Designing a minibinder against an Actinomycetes DNA-methyltransferase

The binder covers a patch of helices and loops on a DNA-methyltransferase from Actinomycetes. The patch mixes positively charged arginines with aromatic side chains, and includes a loop carrying proline, alanine, serine and histidine.

The target sequence is: MVTTDEQIERVRELVASVPAGRVATYGDIAGAAGLSSARTVGWIMRTDSADLPWHRVVPASGRPASHLARRQLARLELEGVPISGDRIDLTRARHRFPPGSGEHGGEPRADDE

The starting binder, 73 residues long, is: SELREFFDETFRKLEAAADPDNDAIGEAIAEFYLAAAQMEMTDDPEEQREMMRDFKREVREFIRKYGLNIEVN

All structures here are computer models, and all binding outcomes are predictions drawn from them rather than measurements.

The binder's second helix lies across target Tyr26, Trp43, Arg46 and Trp54. Its first helix offers acidic side chains to target Arg39 and Arg46, and its third runs past target Ser66, His67, Arg70 and Arg71. Each design adds mutations to the baseline, meaning the best binder so far, and only an improvement is carried forward.

Should L34A be avoided?

Result: Not necessarily; it is predicted to be neutral. In the second helix, binder Leu34 rests against target Trp54 and Leu68. Alanine gives up both and touches target Met45, while binder Gln38 shifts from Trp54 to Leu68. This repacking may offset the smaller side chain. The starting binder remains the baseline.

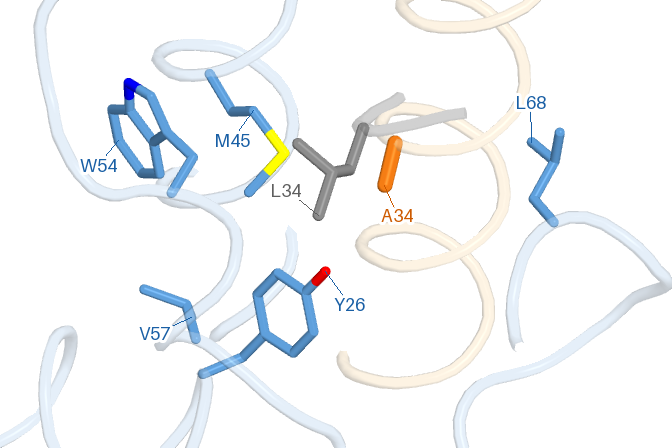
L34A, with the old side chain in gray, the new one in orange, and target Tyr26, Met45, Trp54, Val57 and Leu68 in blue. In every panel, a dashed line is a polar contact in that particular model; the text follows the consensus of the predictions, so the two can differ.

If E27K/A35L goes into the binder, is the complex more or less stable?

Result: Far less stable, by prediction. Binder Glu27 lies against target Pro59 and Ala60 and hydrogen-bonds to the Ala60 backbone, while binder Ala35 grazes target His67 and Leu68. The mutant cannot be placed reliably on the target, so its contacts offer no explanation. Charge reversal or crowding along the second helix could be responsible, and neither mutation is kept.

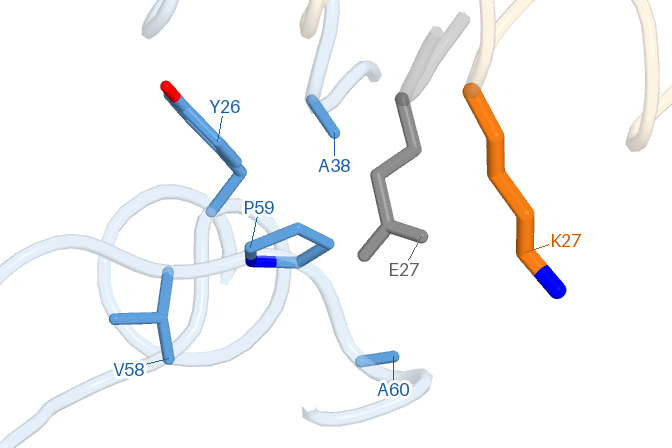
E27K with target Tyr26, Ala38, Val58, Pro59 and Ala60.

I need a binder at least as good as the baseline. Does G26N clear that bar?

Result: Yes, and it is predicted to surpass it. Binder Gly26, early in the second helix, hardly reaches target Ala38 and Arg39. Asparagine hydrogen-bonds to target Ser37 and Arg39 and lies against that arginine. Binder Ala18 and Asp19 also gain backbone hydrogen bonds to Arg39, although binder Glu15 stops packing against it. The small amide probably helps by reaching polar partners that glycine cannot. G26N joins the baseline.

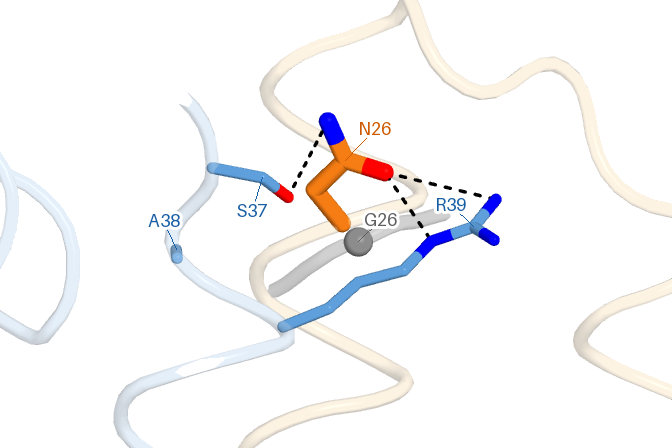
G26N with target Ser37, Ala38 and Arg39.

Should A18G/M41K be avoided?

Result: Not necessarily; modelled binding is about the same. Glycine at binder loop position 18 keeps the backbone hydrogen bond to target Arg39. At the end of the second helix, binder Met41 rests on target Ala50, whereas lysine only brushes Ser49, Ala50 and Trp54 of the target. The methionine contact seems to contribute little, and the baseline stands.

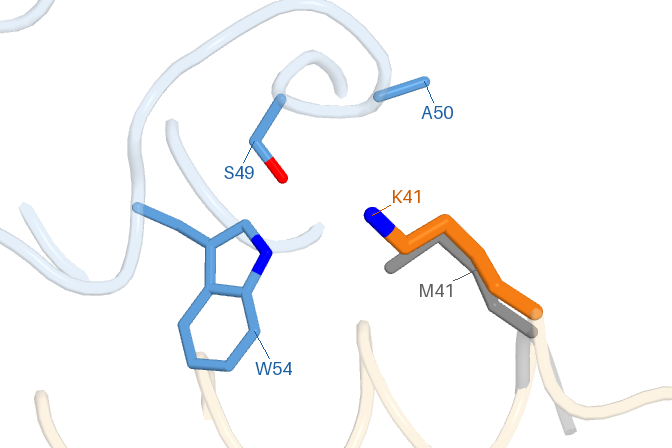
M41K with target Ser49, Ala50 and Trp54.

With A30V/M51H in the binder, is the complex more or less stable?

Result: Less stable in the model. Binder Ala30 touches target Tyr26, and valine adds target Ala38 and Gly42. In the third helix, binder Met51 lies against target Arg71, while histidine instead hydrogen-bonds to target His67. Meanwhile binder Glu31 loses its packing with target Pro59 and Ala65, and binder Leu34 trades target Trp54 for Tyr26. The branched valine may unsettle the second helix, but its effect cannot be separated from the histidine's. Both are dropped.

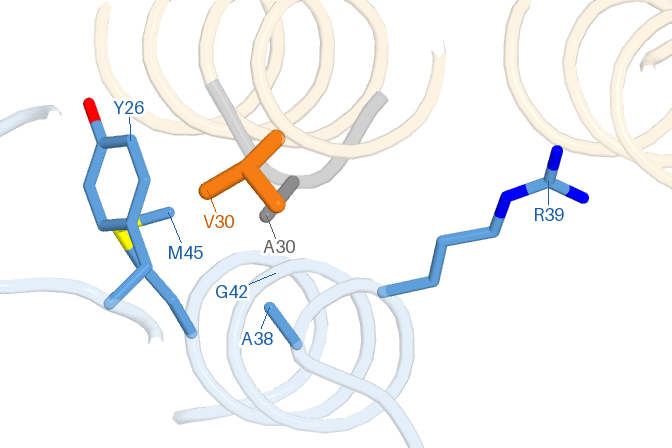
A30V with target Tyr26, Ala38, Arg39, Gly42 and Met45.

Does A18E/E47D give a binder at least as good as the baseline?

Result: No, its predicted binding falls far short. Binder Glu18 replaces alanine's backbone hydrogen bond to target Arg39 with packing and a salt bridge. However, binder Asp19 loses its bond to that arginine, and binder Asn26 loses both its bond to target Ser37 and its packing against Arg39. In the third helix, shortening binder Glu47 to aspartate removes a salt bridge and packing with target Arg71. Either disturbance could outweigh the new charge pair, and the baseline is unchanged.

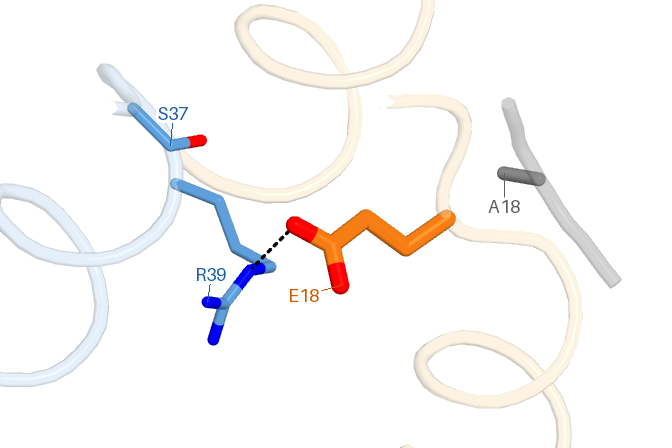
A18E with target Ser37 and Arg39.

Should A18G on its own be avoided?

Result: Not necessarily; the prediction is neutral. The hydrogen bond from binder position 18 to target Arg39 uses the backbone, so glycine retains it, and binder Glu15 gains a backbone bond to the same arginine. The methyl group appears dispensable, but the baseline keeps alanine.

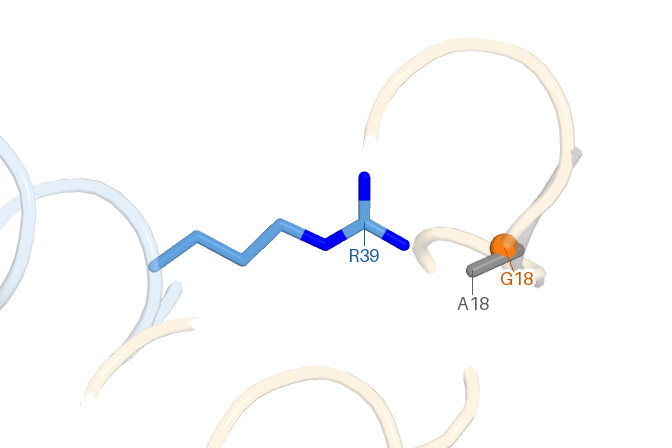
A18G with target Arg39.

If D54N goes into the binder, is the complex more or less stable?

Result: About equally stable, as computed. In the third helix, asparagine sits against target His67 just as binder Asp54 does, which suggests that this contact needs no negative charge. Binder Glu31 loses touch with target Pro64 at no evident cost. The mutation is not adopted.

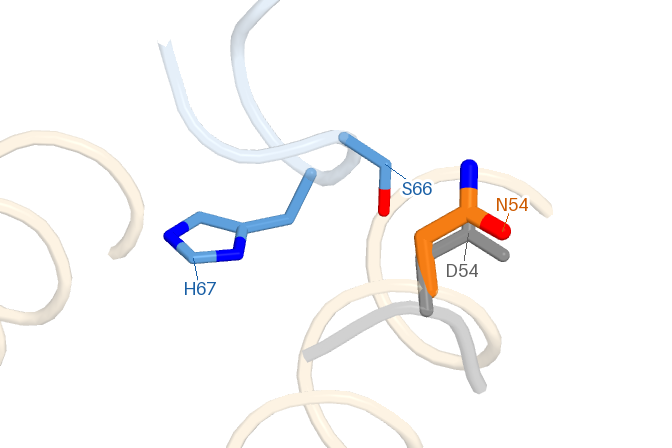
D54N with target Ser66 and His67.

I need to match the baseline or beat it. Does D19E/E27Y manage that?

Result: No, it is predicted to fall far short. Glutamate at binder position 19 preserves the backbone hydrogen bond to target Arg39. Tyrosine at binder position 27 still touches target Pro59 and Ala60 and adds Tyr26 and Ala38, but the hydrogen bond moves from the backbone of target Ala60 to that of target Gly27. A bulky, uncharged ring may suit this site poorly despite its wider contact, though the pairing leaves the cause uncertain. Neither mutation is kept.

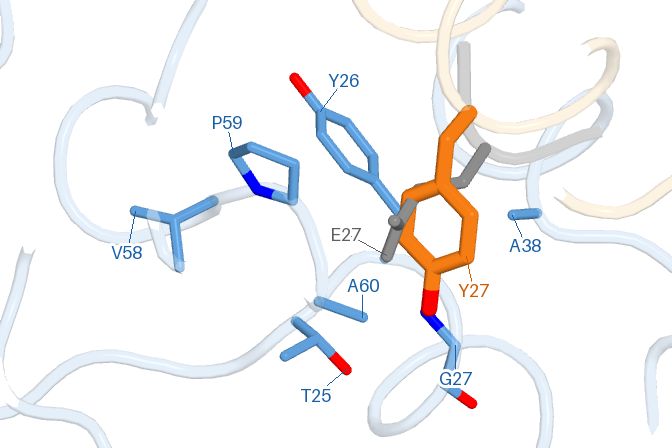
E27Y with target Tyr26, Gly27, Ala38, Pro59 and Ala60.

Should E31D/A37T be avoided?

Result: Yes, predicted binding drops sharply. Binder Glu31 stretches across target Tyr26, Pro59, Pro64, Ala65 and Leu68. The shorter aspartate keeps the hydrogen bond to the Ala65 backbone and adds one to Tyr26, but no longer packs against Pro64, Ala65 or Leu68. Binder Thr37 retains alanine's contact with target Arg46 and bonds to its backbone, while neighbouring binder Ala36 loses that arginine. Lost reach at 31 or added bulk at 37 may outweigh the new hydrogen bonds. The baseline stands.

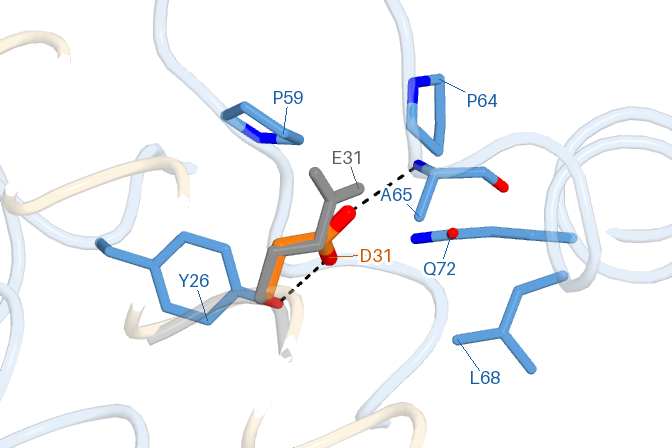
E31D with target Tyr26, Pro59, Pro64, Ala65 and Leu68.

Does R57V make the complex more or less stable?

Result: It is expected to be about equally stable. Binder Arg57, in the third helix, hydrogen-bonds to target Ser66, whereas valine makes no lasting contact. Binder Phe55 gains contact with target His67, and binder Ala18 loses its bond to target Arg39. The arginine seems optional, though it stays in the baseline.

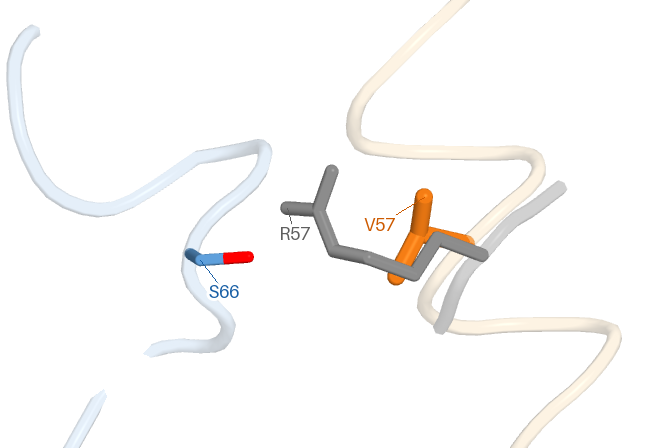
R57V with target Ser66.

Is R4V/D19L at least as good as the baseline?

Result: Yes, it matches it in the prediction. Binder position 4, in the first helix, only skims target Arg46 as either residue. Leucine at binder position 19 loses aspartate's backbone bond to target Arg39, as does neighbouring Ala18, while binder Phe11 gains contact with Arg46. These loop bonds appear not to be essential. The baseline is retained.

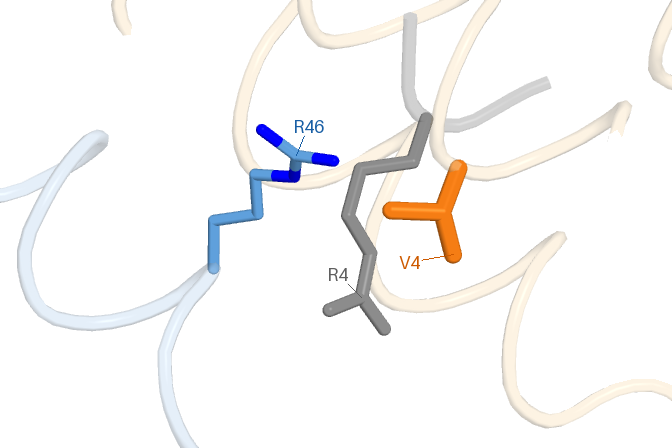
R4V with target Arg46.

Should D54S be avoided?

Result: Not necessarily; computed binding hardly changes. Serine keeps the contact that binder Asp54 makes with target His67. Nearby, binder Thr42 gains a hydrogen bond to target Arg71 as binder Met51 loses contact with it. Together with D54N, this suggests that various small polar residues serve here. Aspartate stays.

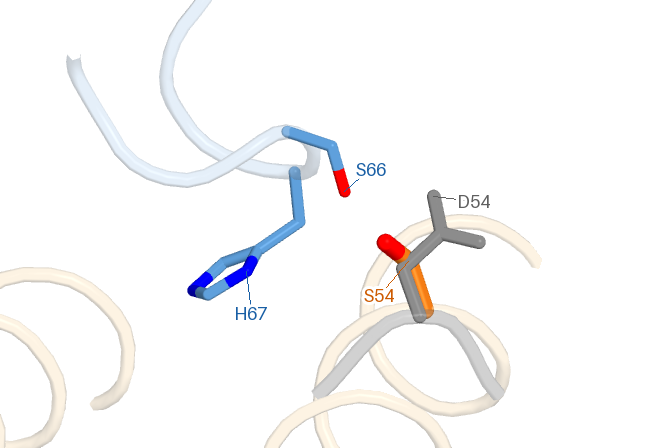
D54S with target Ser66 and His67.

If Y33A goes into the binder, is the complex more or less stable?

Result: Less stable, by prediction. Binder Tyr33, midway along the second helix, covers target Gly42, Trp43 and Arg46. Alanine no longer reaches Trp43, and binder Ala36 loses contact with Arg46. Binder Phe11 now meets both Trp43 and Arg46, but apparently cannot make up for the tyrosine's broad ring. The baseline keeps tyrosine.

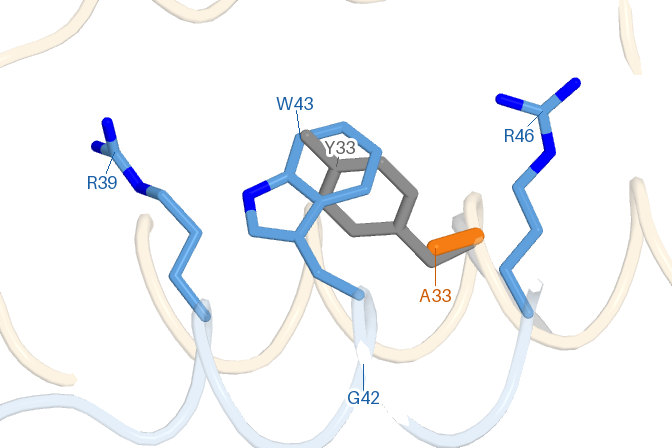
Y33A with target Arg39, Gly42, Trp43 and Arg46.

I need a binder no weaker than the baseline. Does Y33I/M51H qualify?

Result: No, modelled binding falls far short. Isoleucine touches the same target residues as binder Tyr33, although binder Ala36 again loses target Arg46. Histidine at binder position 51 exchanges methionine's contact with target Arg71 for packing and a hydrogen bond with target His67. A branched side chain may be a poor substitute for a flat ring. M51H also appears in an earlier losing design, but neither mutation is tested alone, so the cause stays open. Both are discarded.

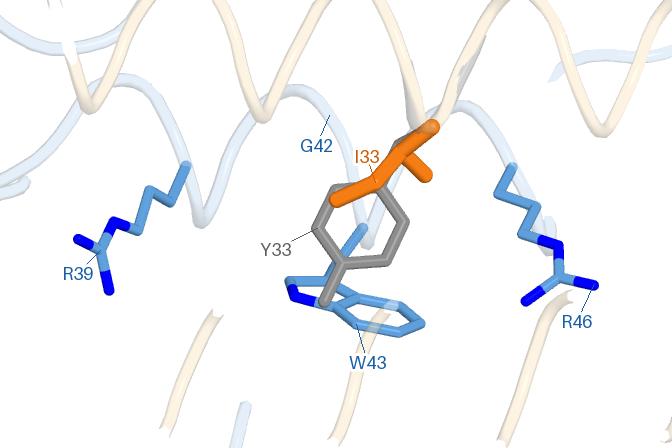
Y33I with target Arg39, Gly42, Trp43 and Arg46.

Should M41R/E58D be avoided?

Result: No, it boosts predicted binding. Binder Arg41 keeps methionine's contact with target Ala50 and adds a hydrogen bond to target Ser49, which lysine does not make. In the third helix, binder Glu58 bonds to the side chain and backbone of target Ser66. Aspartate does the same with both Ser66 and His67, and rests against the histidine. Binder Leu34 also gains target Tyr26, binder Phe55 gains His67, and binder Gln38 hydrogen-bonds to target Trp54. The richer polar network plausibly explains the gain, though neither mutation can claim it alone. Both join the baseline.

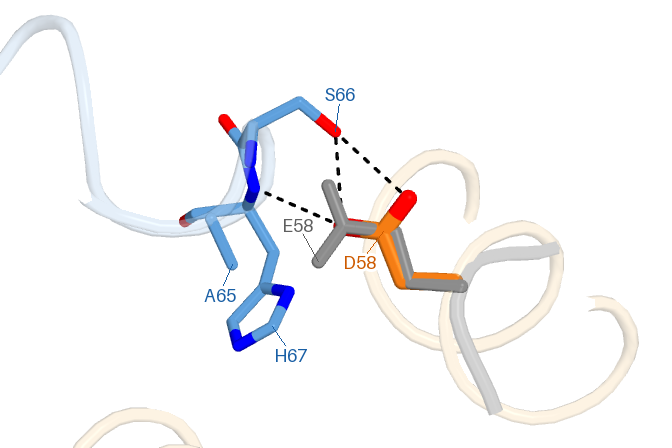
E58D with target Ala65, Ser66 and His67.

With A35G/A37G in the binder, is the complex more or less stable?

Result: More stable, according to the model. In the baseline, binder Ala35 rests against target His67 and Leu68, and binder Ala37 against target Arg46. The glycines scarcely touch these residues. Binder Ala30 gains contact with target Ala38 and binder Arg41 bonds to the Arg46 backbone, while binder Asp58 stops packing against His67. Glycine usually destabilizes a helix, but here the missing methyl groups may let the second helix settle closer, an idea the contacts only partly support. Both mutations are kept.

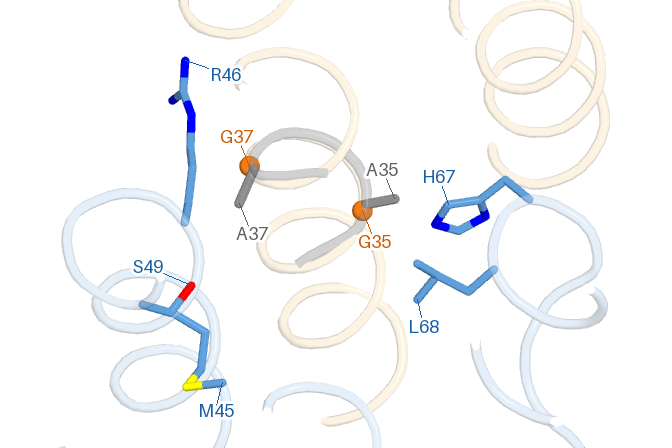
A35G/A37G with target Met45, Arg46, Ser49, His67 and Leu68.

The best design overall is G26N/A35G/A37G/M41R/E58D. It is predicted to bind far better than the starting binder, and its interface is modelled with confidence.

Its sequence is: SELREFFDETFRKLEAAADPDNDAINEAIAEFYLGAGQMERTDDPEEQREMMRDFKRDVREFIRKYGLNIEVN

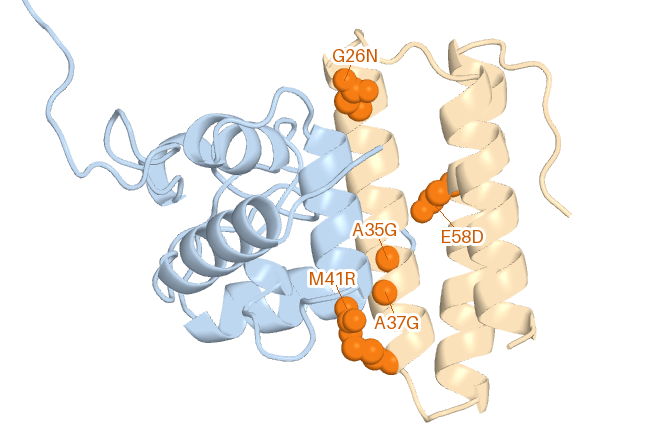
The whole final complex, with the target in pale blue, the binder in pale orange and the side chains that differ from the start as orange spheres.

The predictions favor a binder whose second helix carries the interface. They favor asparagine at 26 for target Ser37 and Arg39, and tyrosine at 33 over target Gly42, Trp43 and Arg46. On the evidence of paired mutations, they also favor glutamates at 27 and 31 against the target loop from Pro59 to Leu68, alanine at 30, and glycines at 35 and 37. Paired evidence likewise supports arginine at 41 for target Ser49 and aspartate at 58 for target Ser66 and His67. Acidic binder residues at 8, 15, 40, 47 and 50 pair with the target's arginines, though none is tested alone.

Binder positions 4, 18, 19, 34, 54 and 57 each tolerate at least one substitution. The predictions argue against removing the ring at 33 and, less certainly, against lysine or tyrosine at 27, larger side chains at 30, 35 or 37, shorter acids at 31 or 47, glutamate at 18 or 19, and histidine at 51. Overall they favor side chains that reach the target's polar groups while leaving the second helix room to lie close.